Mutating a minibinder against a VapC family toxin

The starting design is a 91-residue minibinder that rests its first and fourth helices against the target, a type II toxin-antitoxin system VapC family toxin from Hymenobacter. Its structure and those that follow are computed, and the binding effects, however reasonable they look, are predictions and not measurements.

Target sequence: MRHFFVDTNVLIDYLSGREPFASDAAVLFDLAFTGRVTLYAASISFSNCHYIISRQYRTLNARALLADILPWLAVTDVSADVIAQGLTSGFTDFEDALQYYSARSNPLVEAIVTRNGKDFTLANIPVMEPALAIMLA

Starting design: MKNIKDQSERGKEFVFGNVLKQLLRFLDEGLLKGVSADEIEEKIKEVIKNSESNEEFIESMLEFIKKYSDEEDYEKAKKEHIRFVNKILNR

Predicted structure:
Amino acid sequence: MRHFFVDTNVLIDYLSGREPFASDAAVLFDLAFTGRVTLYAASISFSNCHYIISRQYRTLNARALLADILPWLAVTDVSADVIAQGLTSGFTDFEDALQYYSARSNPLVEAIVTRNGKDFTLANIPVMEPALAIMLA
Amino acid sequence: MKNIKDQSERGKEFVFGNVLKQLLRFLDEGLLKGVSADEIEEKIKEVIKNSESNEEFIESMLEFIKKYSDEEDYEKAKKEHIRFVNKILNR
């Protein structure tokens, strides 16, 4: 069983259907729905997905979409320790730092799945695109 | 390869949800016009229920998309729909 953390952008790609990334995100989520991979997402990603989808994809029901995927995700918490690590980190984007340190707080998480590995160049675990995650799962 | 008619109930729900998201996005982007979200939802349910093959599913959805899009917009929506649906039906 593989244990992969998905970043906020992969979640948005899946929830919104936005191409060119939505089809790989959908296949990855189907692997989670069928019990072939365990997917992790940071708790703050839910808030950010809701905000972005509600503003950019007005015909979609953001709460309904998030509720549908929640049972299939292991949520990583953004604790005080995660916040402290993010605040002192070298990450350019603070939200990426919070996602990363929340992922690292769970010892089962073995890789970060993102469509843009440049966001996680400081990661000490593998960083891969959804297409590679699908192949390894 | 999984044909739409052979998908489990969970598999059909997965196809429904993903195709709905795509077509609602087309509506937001103006690629579809003159159709409501409810009409889109009902059409996708109908096509999933009635299609005996992936080819029939795609043809039926493209007829619906063509009905509610201008000629320029149809060609863009058609390309995106075919690529996306083939990926999720053949996963």
């Amino acid at each position: 069983m593989r244990h992969f953390f998905v970043d906020t952008n992969v979640l948005i790609d899946y929830l919104s259907g936005r191409e060119p990334f939505a089809s790989d995100a959908a296949v990855l989520f189907d692997l989670a729905f069928t019990g072939r991979v365990t997917l992790y997402a940071a708790s703050i990603s839910f808030s950010n997905c809701h905000y972005i989808i509600s503003r950019q994809y007005r015909t979609l029901n953001a709460r309904a979409l998030l509720a549908d995927i929640l049972p299939w995700l292991a949520v990583t918490d953004v604790s005080a320790d995660v916040i402290a690590q993010g605040l002192t980190s070298g990450f350019t984007d603070f939200e990426d730092a919070l996602q990363y340190y929340s992922a690292r707080s769970n010892p089962l998480v073995e890789a970060i799945v993102t469509r843009n590995g440049k966001d996680f160049t400081l990661a000490n675990i593998p960083v891969m695109e959804p297409a590679l995650a699908i192949m390894l799962a | 390869m999984k044909n739409i008619k052979d998908q489990s109930e969970r598999g059909k729900e997965f196809v429904f949800g993903n195709v709905l998201k795509q077509l609602l996005r087309f509506l937001d982007e103006g690629l579809l016009k003159g159709v409501s979200a409810d009409e889109i939802e009902e059409k996708i349910k109908e096509v999933i229920k009635n299609s005996e093959s992936n080819e029939e599913f795609i043809e039926s959805m493209l007829e619906f998309i063509k009905k509610y899009s201008d000629e320029e917009d149809y060609e863009k929506a058609k390309k995106e729909h075919i690529r996306f649906v083939n990926k999720i039906l053949n996963r």

Along binder helix 1, Arg10 and Phe14 lie against the target, while Lys21, Leu24, Arg25 and Asp28 reach the regions around two target loops, Gly17 to Pro20 and Tyr57 to Leu60. Binder residues Arg83, Phe84 and Lys87 in helix 4, with the terminal Arg91, follow the target from Glu19 to Asp30. Each variant is compared with the parent sequence, the best design up to that point.

1. What does D28E do in binder helix 1? Result: The variant comes out behind in the prediction. Like Asp28, Glu28 touches the target's Tyr57 and Thr59 and hydrogen-bonds to Thr59 and the backbone of Arg58 and Thr59. The unchanged contacts do not explain the loss, though the longer side chain may fit less comfortably.

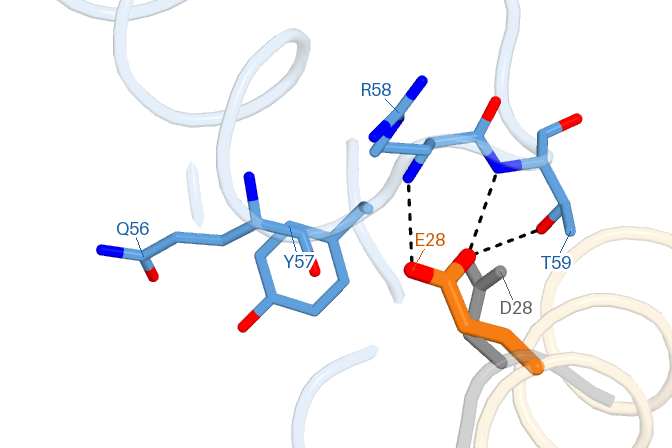
D28E beside target Gln56, Tyr57, Arg58 and Thr59, with the old side chain gray, the new one orange and target residues blue. Dashes in these pictures mark polar contacts in a single prediction; the discussion ignores those that don't recur across predictions.

2. How does L24G, one turn earlier, affect the binder? Result: Predicted binding is weaker. The binder keeps its backbone hydrogen bond to target Thr59 but loses leucine's packing against Thr59 and Leu60. Elsewhere, binder Arg10 leaves target Trp72, and binder Arg83 loses its salt bridge to target Glu19. Glycine's flexibility may unsettle the helix.

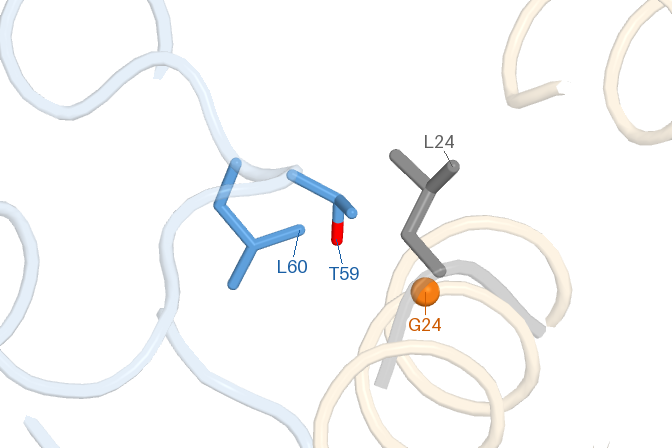
L24G with target Thr59 and Leu60.

3. What follows from K87F in helix 4? Result: The mutation is strongly disfavored by the calculation. Lys87 lies along the target's Ser23 and Val27 and forms a salt bridge with its Asp24. With phenylalanine, no reliable binding arrangement emerges, plausibly because a bulky, uncharged ring cannot partner the carboxylate.

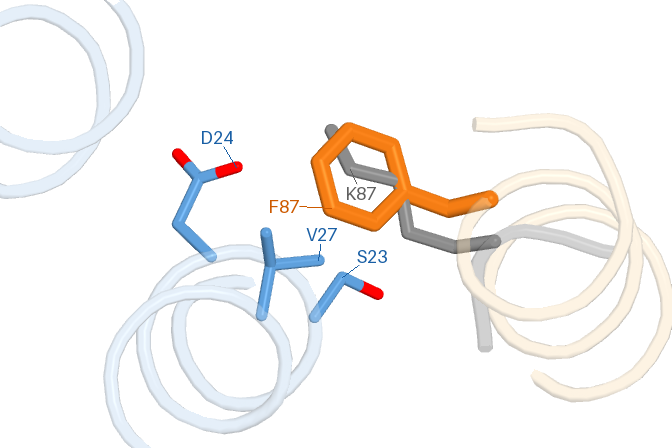
K87F with target Ser23, Asp24 and Val27.

4. How does F84L fare in the same helix? Result: The predicted effect is positive, and F84L joins the parent sequence. Phe84 touches target Ala22 and Ser23, whereas Leu84 touches only Ser23, and binder Arg10 loses contact with target Trp72. These losses do not account for the gain; perhaps a smaller hydrophobic side chain sits more easily here.

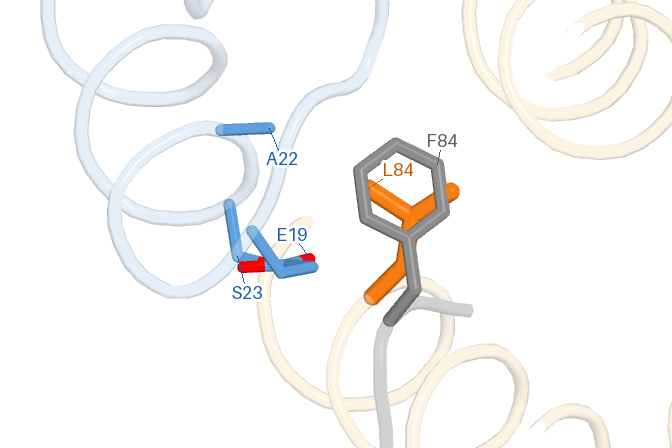
F84L with target Glu19, Ala22 and Ser23.

5. What happens with R91F at the binder's C-terminus? Result: This variant falls behind in the prediction. Phenylalanine still rests against the target's Val27 and Asp30, but arginine's salt bridge to Asp30 is gone. The charge therefore seems to contribute something that packing alone cannot.

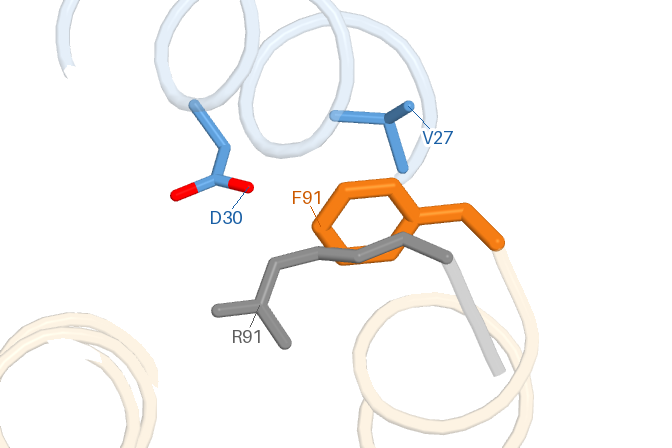
R91F with target Val27 and Asp30.

6. What is the effect of L84T? Result: The calculation disfavors it. Thr84 trades leucine's contact with target Ser23 for a hydrogen bond to target Glu19, and binder Arg83 now touches target Pro20. The new bond apparently does not repay the lost packing, and threonine's branching near the backbone also suits a helix less well.

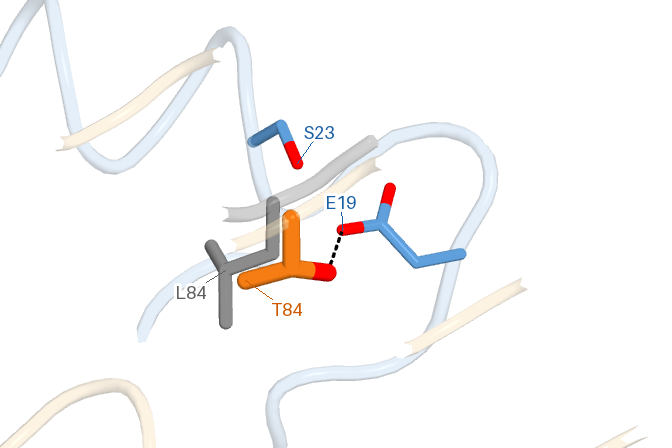
L84T with target Glu19 and Ser23.

7. How does the binder respond to K21S in helix 1? Result: Predicted binding is much weaker. Lys21 hydrogen-bonds to the backbone of target Tyr14 and lays its carbon chain against target Leu15 and Leu65. The serine variant has no dependable placement on the target, probably because serine is too short for either job.

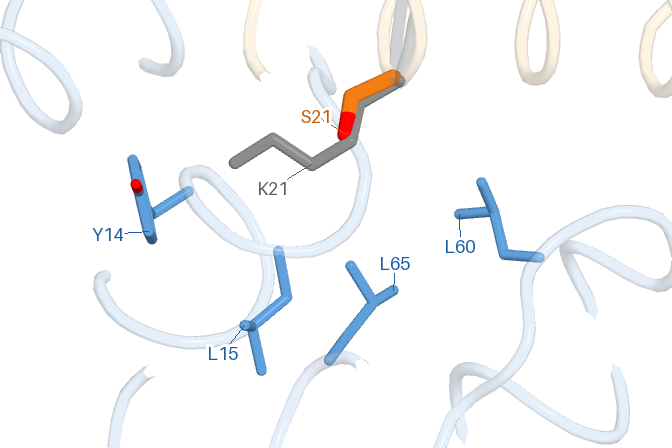
K21S laid onto the parent's pose, with target Tyr14, Leu15, Leu60 and Leu65.

8. Where does L24S leave the design? Result: The prediction is about level, and the parent sequence stays. Ser24 keeps the backbone hydrogen bond to target Thr59 without leucine's packing on Thr59 and Leu60, and binder Lys21 loses contact with target Leu65. Since serine and glycine both give up the leucine's packing, glycine's penalty more likely comes from flexibility.

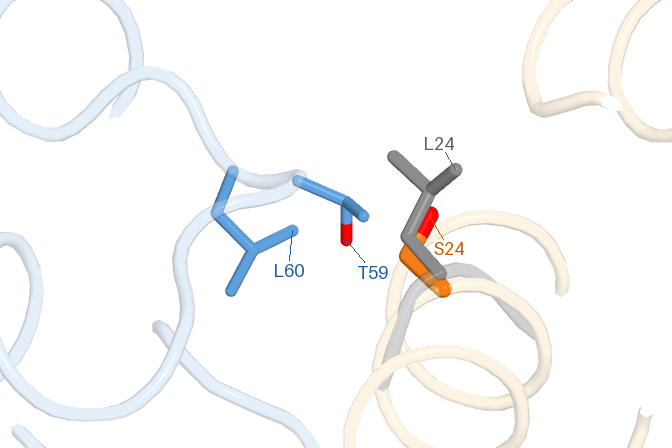
L24S with target Thr59 and Leu60.

9. What does K21V do? Result: The predicted effect is strongly negative. Val21 makes no lasting contact, forfeiting lysine's hold on target Tyr14, Leu15 and Leu65. Farther away, binder Arg83 loses its salt bridge to target Glu19, and binder Arg91 parts from target Asp30. Hydrophobicity without reach or a hydrogen-bond donor appears insufficient.

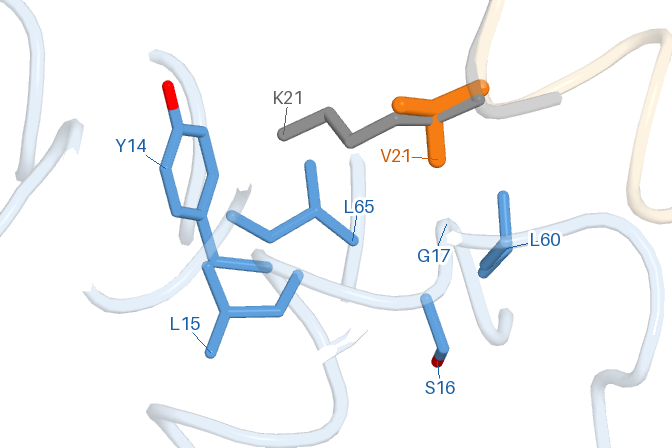
K21V with target Tyr14, Leu15, Ser16, Gly17, Leu60 and Leu65.

10. How does R25K in helix 1 compare with the parent? Result: It comes out far behind in the prediction. Arg25 hydrogen-bonds to the backbone of target Gly17 and nestles against Gly17, Arg18 and Tyr57. With lysine, the complex cannot be modelled with confidence. The charge is unchanged, so arginine's broad, flat guanidinium group is probably what matters.

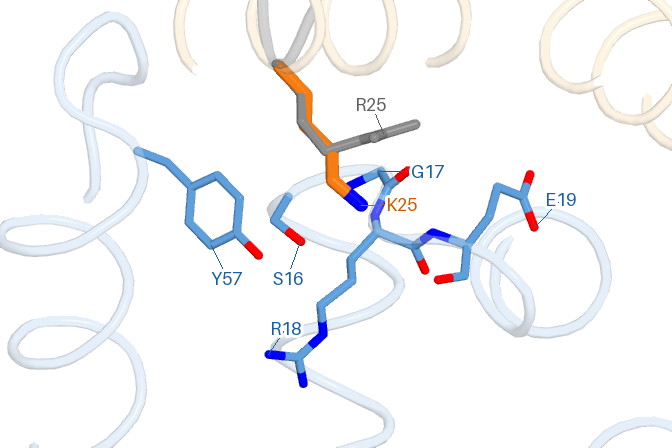
R25K laid onto the parent's pose, with target Ser16, Gly17, Arg18, Glu19 and Tyr57.

11. What does D28E do now that the parent carries Leu84? Result: Predicted binding drops sharply. Glu28 retains contact with target Tyr57 and Arg58 and the hydrogen bonds to the Arg58 and Thr59 backbone, but loses aspartate's packing and additional hydrogen bond with Thr59. Both glutamate variants suggest that this loop suits the shorter acid.

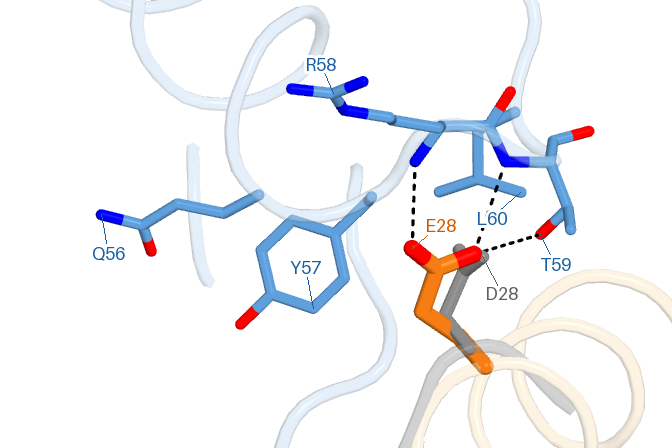
D28E with target Gln56, Tyr57, Arg58, Thr59 and Leu60.

12. What comes of K21R? Result: The calculation favors this mutation, and it is carried forward. Arg21 preserves lysine's hydrogen bond to the target's Tyr14 backbone and its contacts with Leu15 and Leu65, while adding packing and further hydrogen bonding with Tyr14. It seems to supply the reach that serine and valine lack, with more donors than lysine.

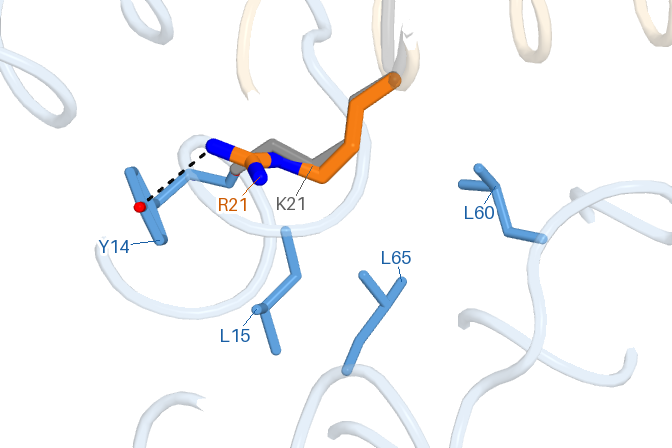
K21R with target Tyr14, Leu15, Leu60 and Leu65.

13. How does F26K in helix 1 turn out? Result: Predicted binding is stronger, and the parent sequence takes on Lys26. Neither side chain makes sustained contact with the target, yet binder Arg21 gains a hydrogen bond to the target's Leu15 backbone, and binder Gln22 bonds to the target's Gly17 backbone and Glu19. Binder Leu24 and Leu27 lose their packing against target Thr59. The benefit is presumably indirect, perhaps a small shift in how the helix sits.

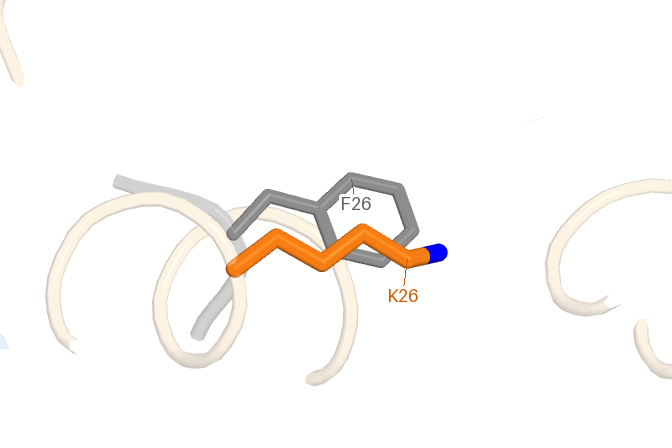
F26K, with no target residue close enough to be drawn.

14. What is the outcome of F14E, earlier in that helix? Result: The variant lands far behind in the prediction. Binder Phe14 covers the target's Ala26, Asp30 and Phe33, and with glutamate no convincing complex is found. The mutation likely costs twice, removing hydrophobic packing and bringing a negative charge near Asp30.

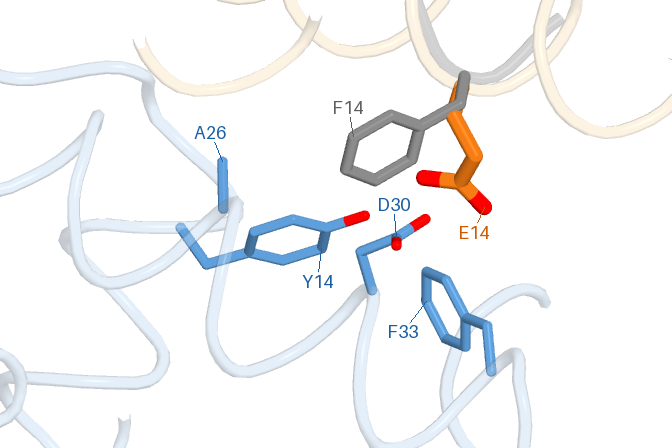
F14E with target Tyr14, Ala26, Asp30 and Phe33.

15. What happens with K87N? Result: The predicted effect is negative. Asn87 still touches target Ser23 and Val27 and bonds to the Ser23 backbone, but a neutral hydrogen bond replaces the salt bridge to target Asp24. Binder Phe14 and Arg83 gain contact with target Tyr14 and Ser23, respectively, while binder Leu84 and Arg91 lose packing against target Ser23 and Asp30. Taken with K87F, this suggests that polarity helps here and a positive charge helps more.

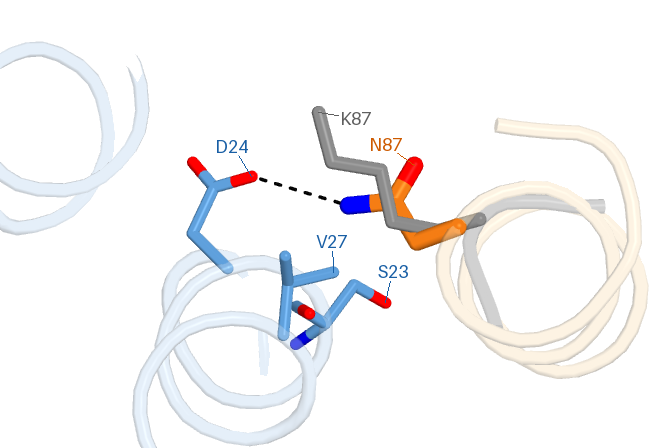
K87N with target Ser23, Asp24 and Val27.

16. How does D28Y fare? Result: It is heavily disfavored by the calculation. Asp28 fits against target Tyr57, Arg58 and Thr59 through packing and hydrogen bonds, whereas the tyrosine variant yields no trustworthy pose. A large ring probably cannot reproduce the compact carboxylate's fit to the loop backbone.

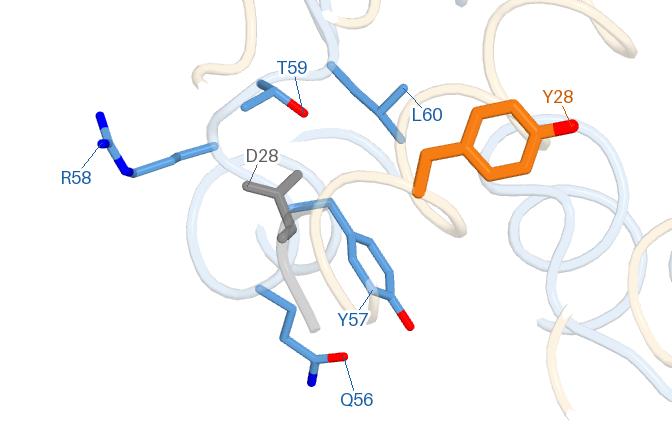
D28Y laid onto the parent's pose, with target Gln56, Tyr57, Arg58, Thr59 and Leu60.

The best design overall carries F84L, K21R and F26K. It comes out far ahead of the start in the prediction, and its interface is modelled with confidence.

Final design: MKNIKDQSERGKEFVFGNVLRQLLRKLDEGLLKGVSADEIEEKIKEVIKNSESNEEFIESMLEFIKKYSDEEDYEKAKKEHIRLVNKILNR

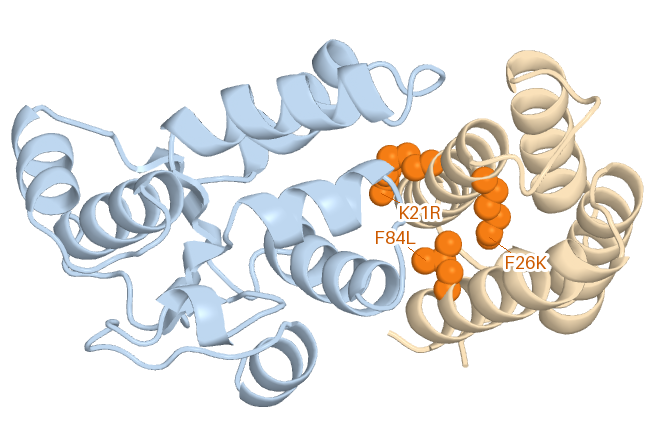
The whole final complex, with the target pale blue, the binder pale orange and the side chains that differ from the start as orange spheres.

The predictions favor a binder whose first helix offers the target a hydrophobic contact and well-placed hydrogen bonds to its backbone. Binder position 14 suits phenylalanine against target Ala26 and Phe33. Position 21 wants a long donor, preferably arginine, reaching target Tyr14 and Leu15. Position 25 favors arginine at target Gly17, and position 28 a short aspartate at target Arg58 and Thr59. Position 24 bonds through its backbone and accepts leucine or serine, while lysine is preferred to phenylalanine at position 26, away from the contact surface.

At the binder's other end, the predictions favor leucine at position 84 against target Ser23, with Lys87 and Arg91 pairing with target Asp24 and Asp30. Binder Arg83 makes a similar pair with target Glu19, though it is not itself varied. The binder changes to avoid are an acid at 14, short side chains at 21, glycine at 24, lysine at 25, anything larger than aspartate at 28, threonine at 84, and loss of the positive charge at 87 or 91.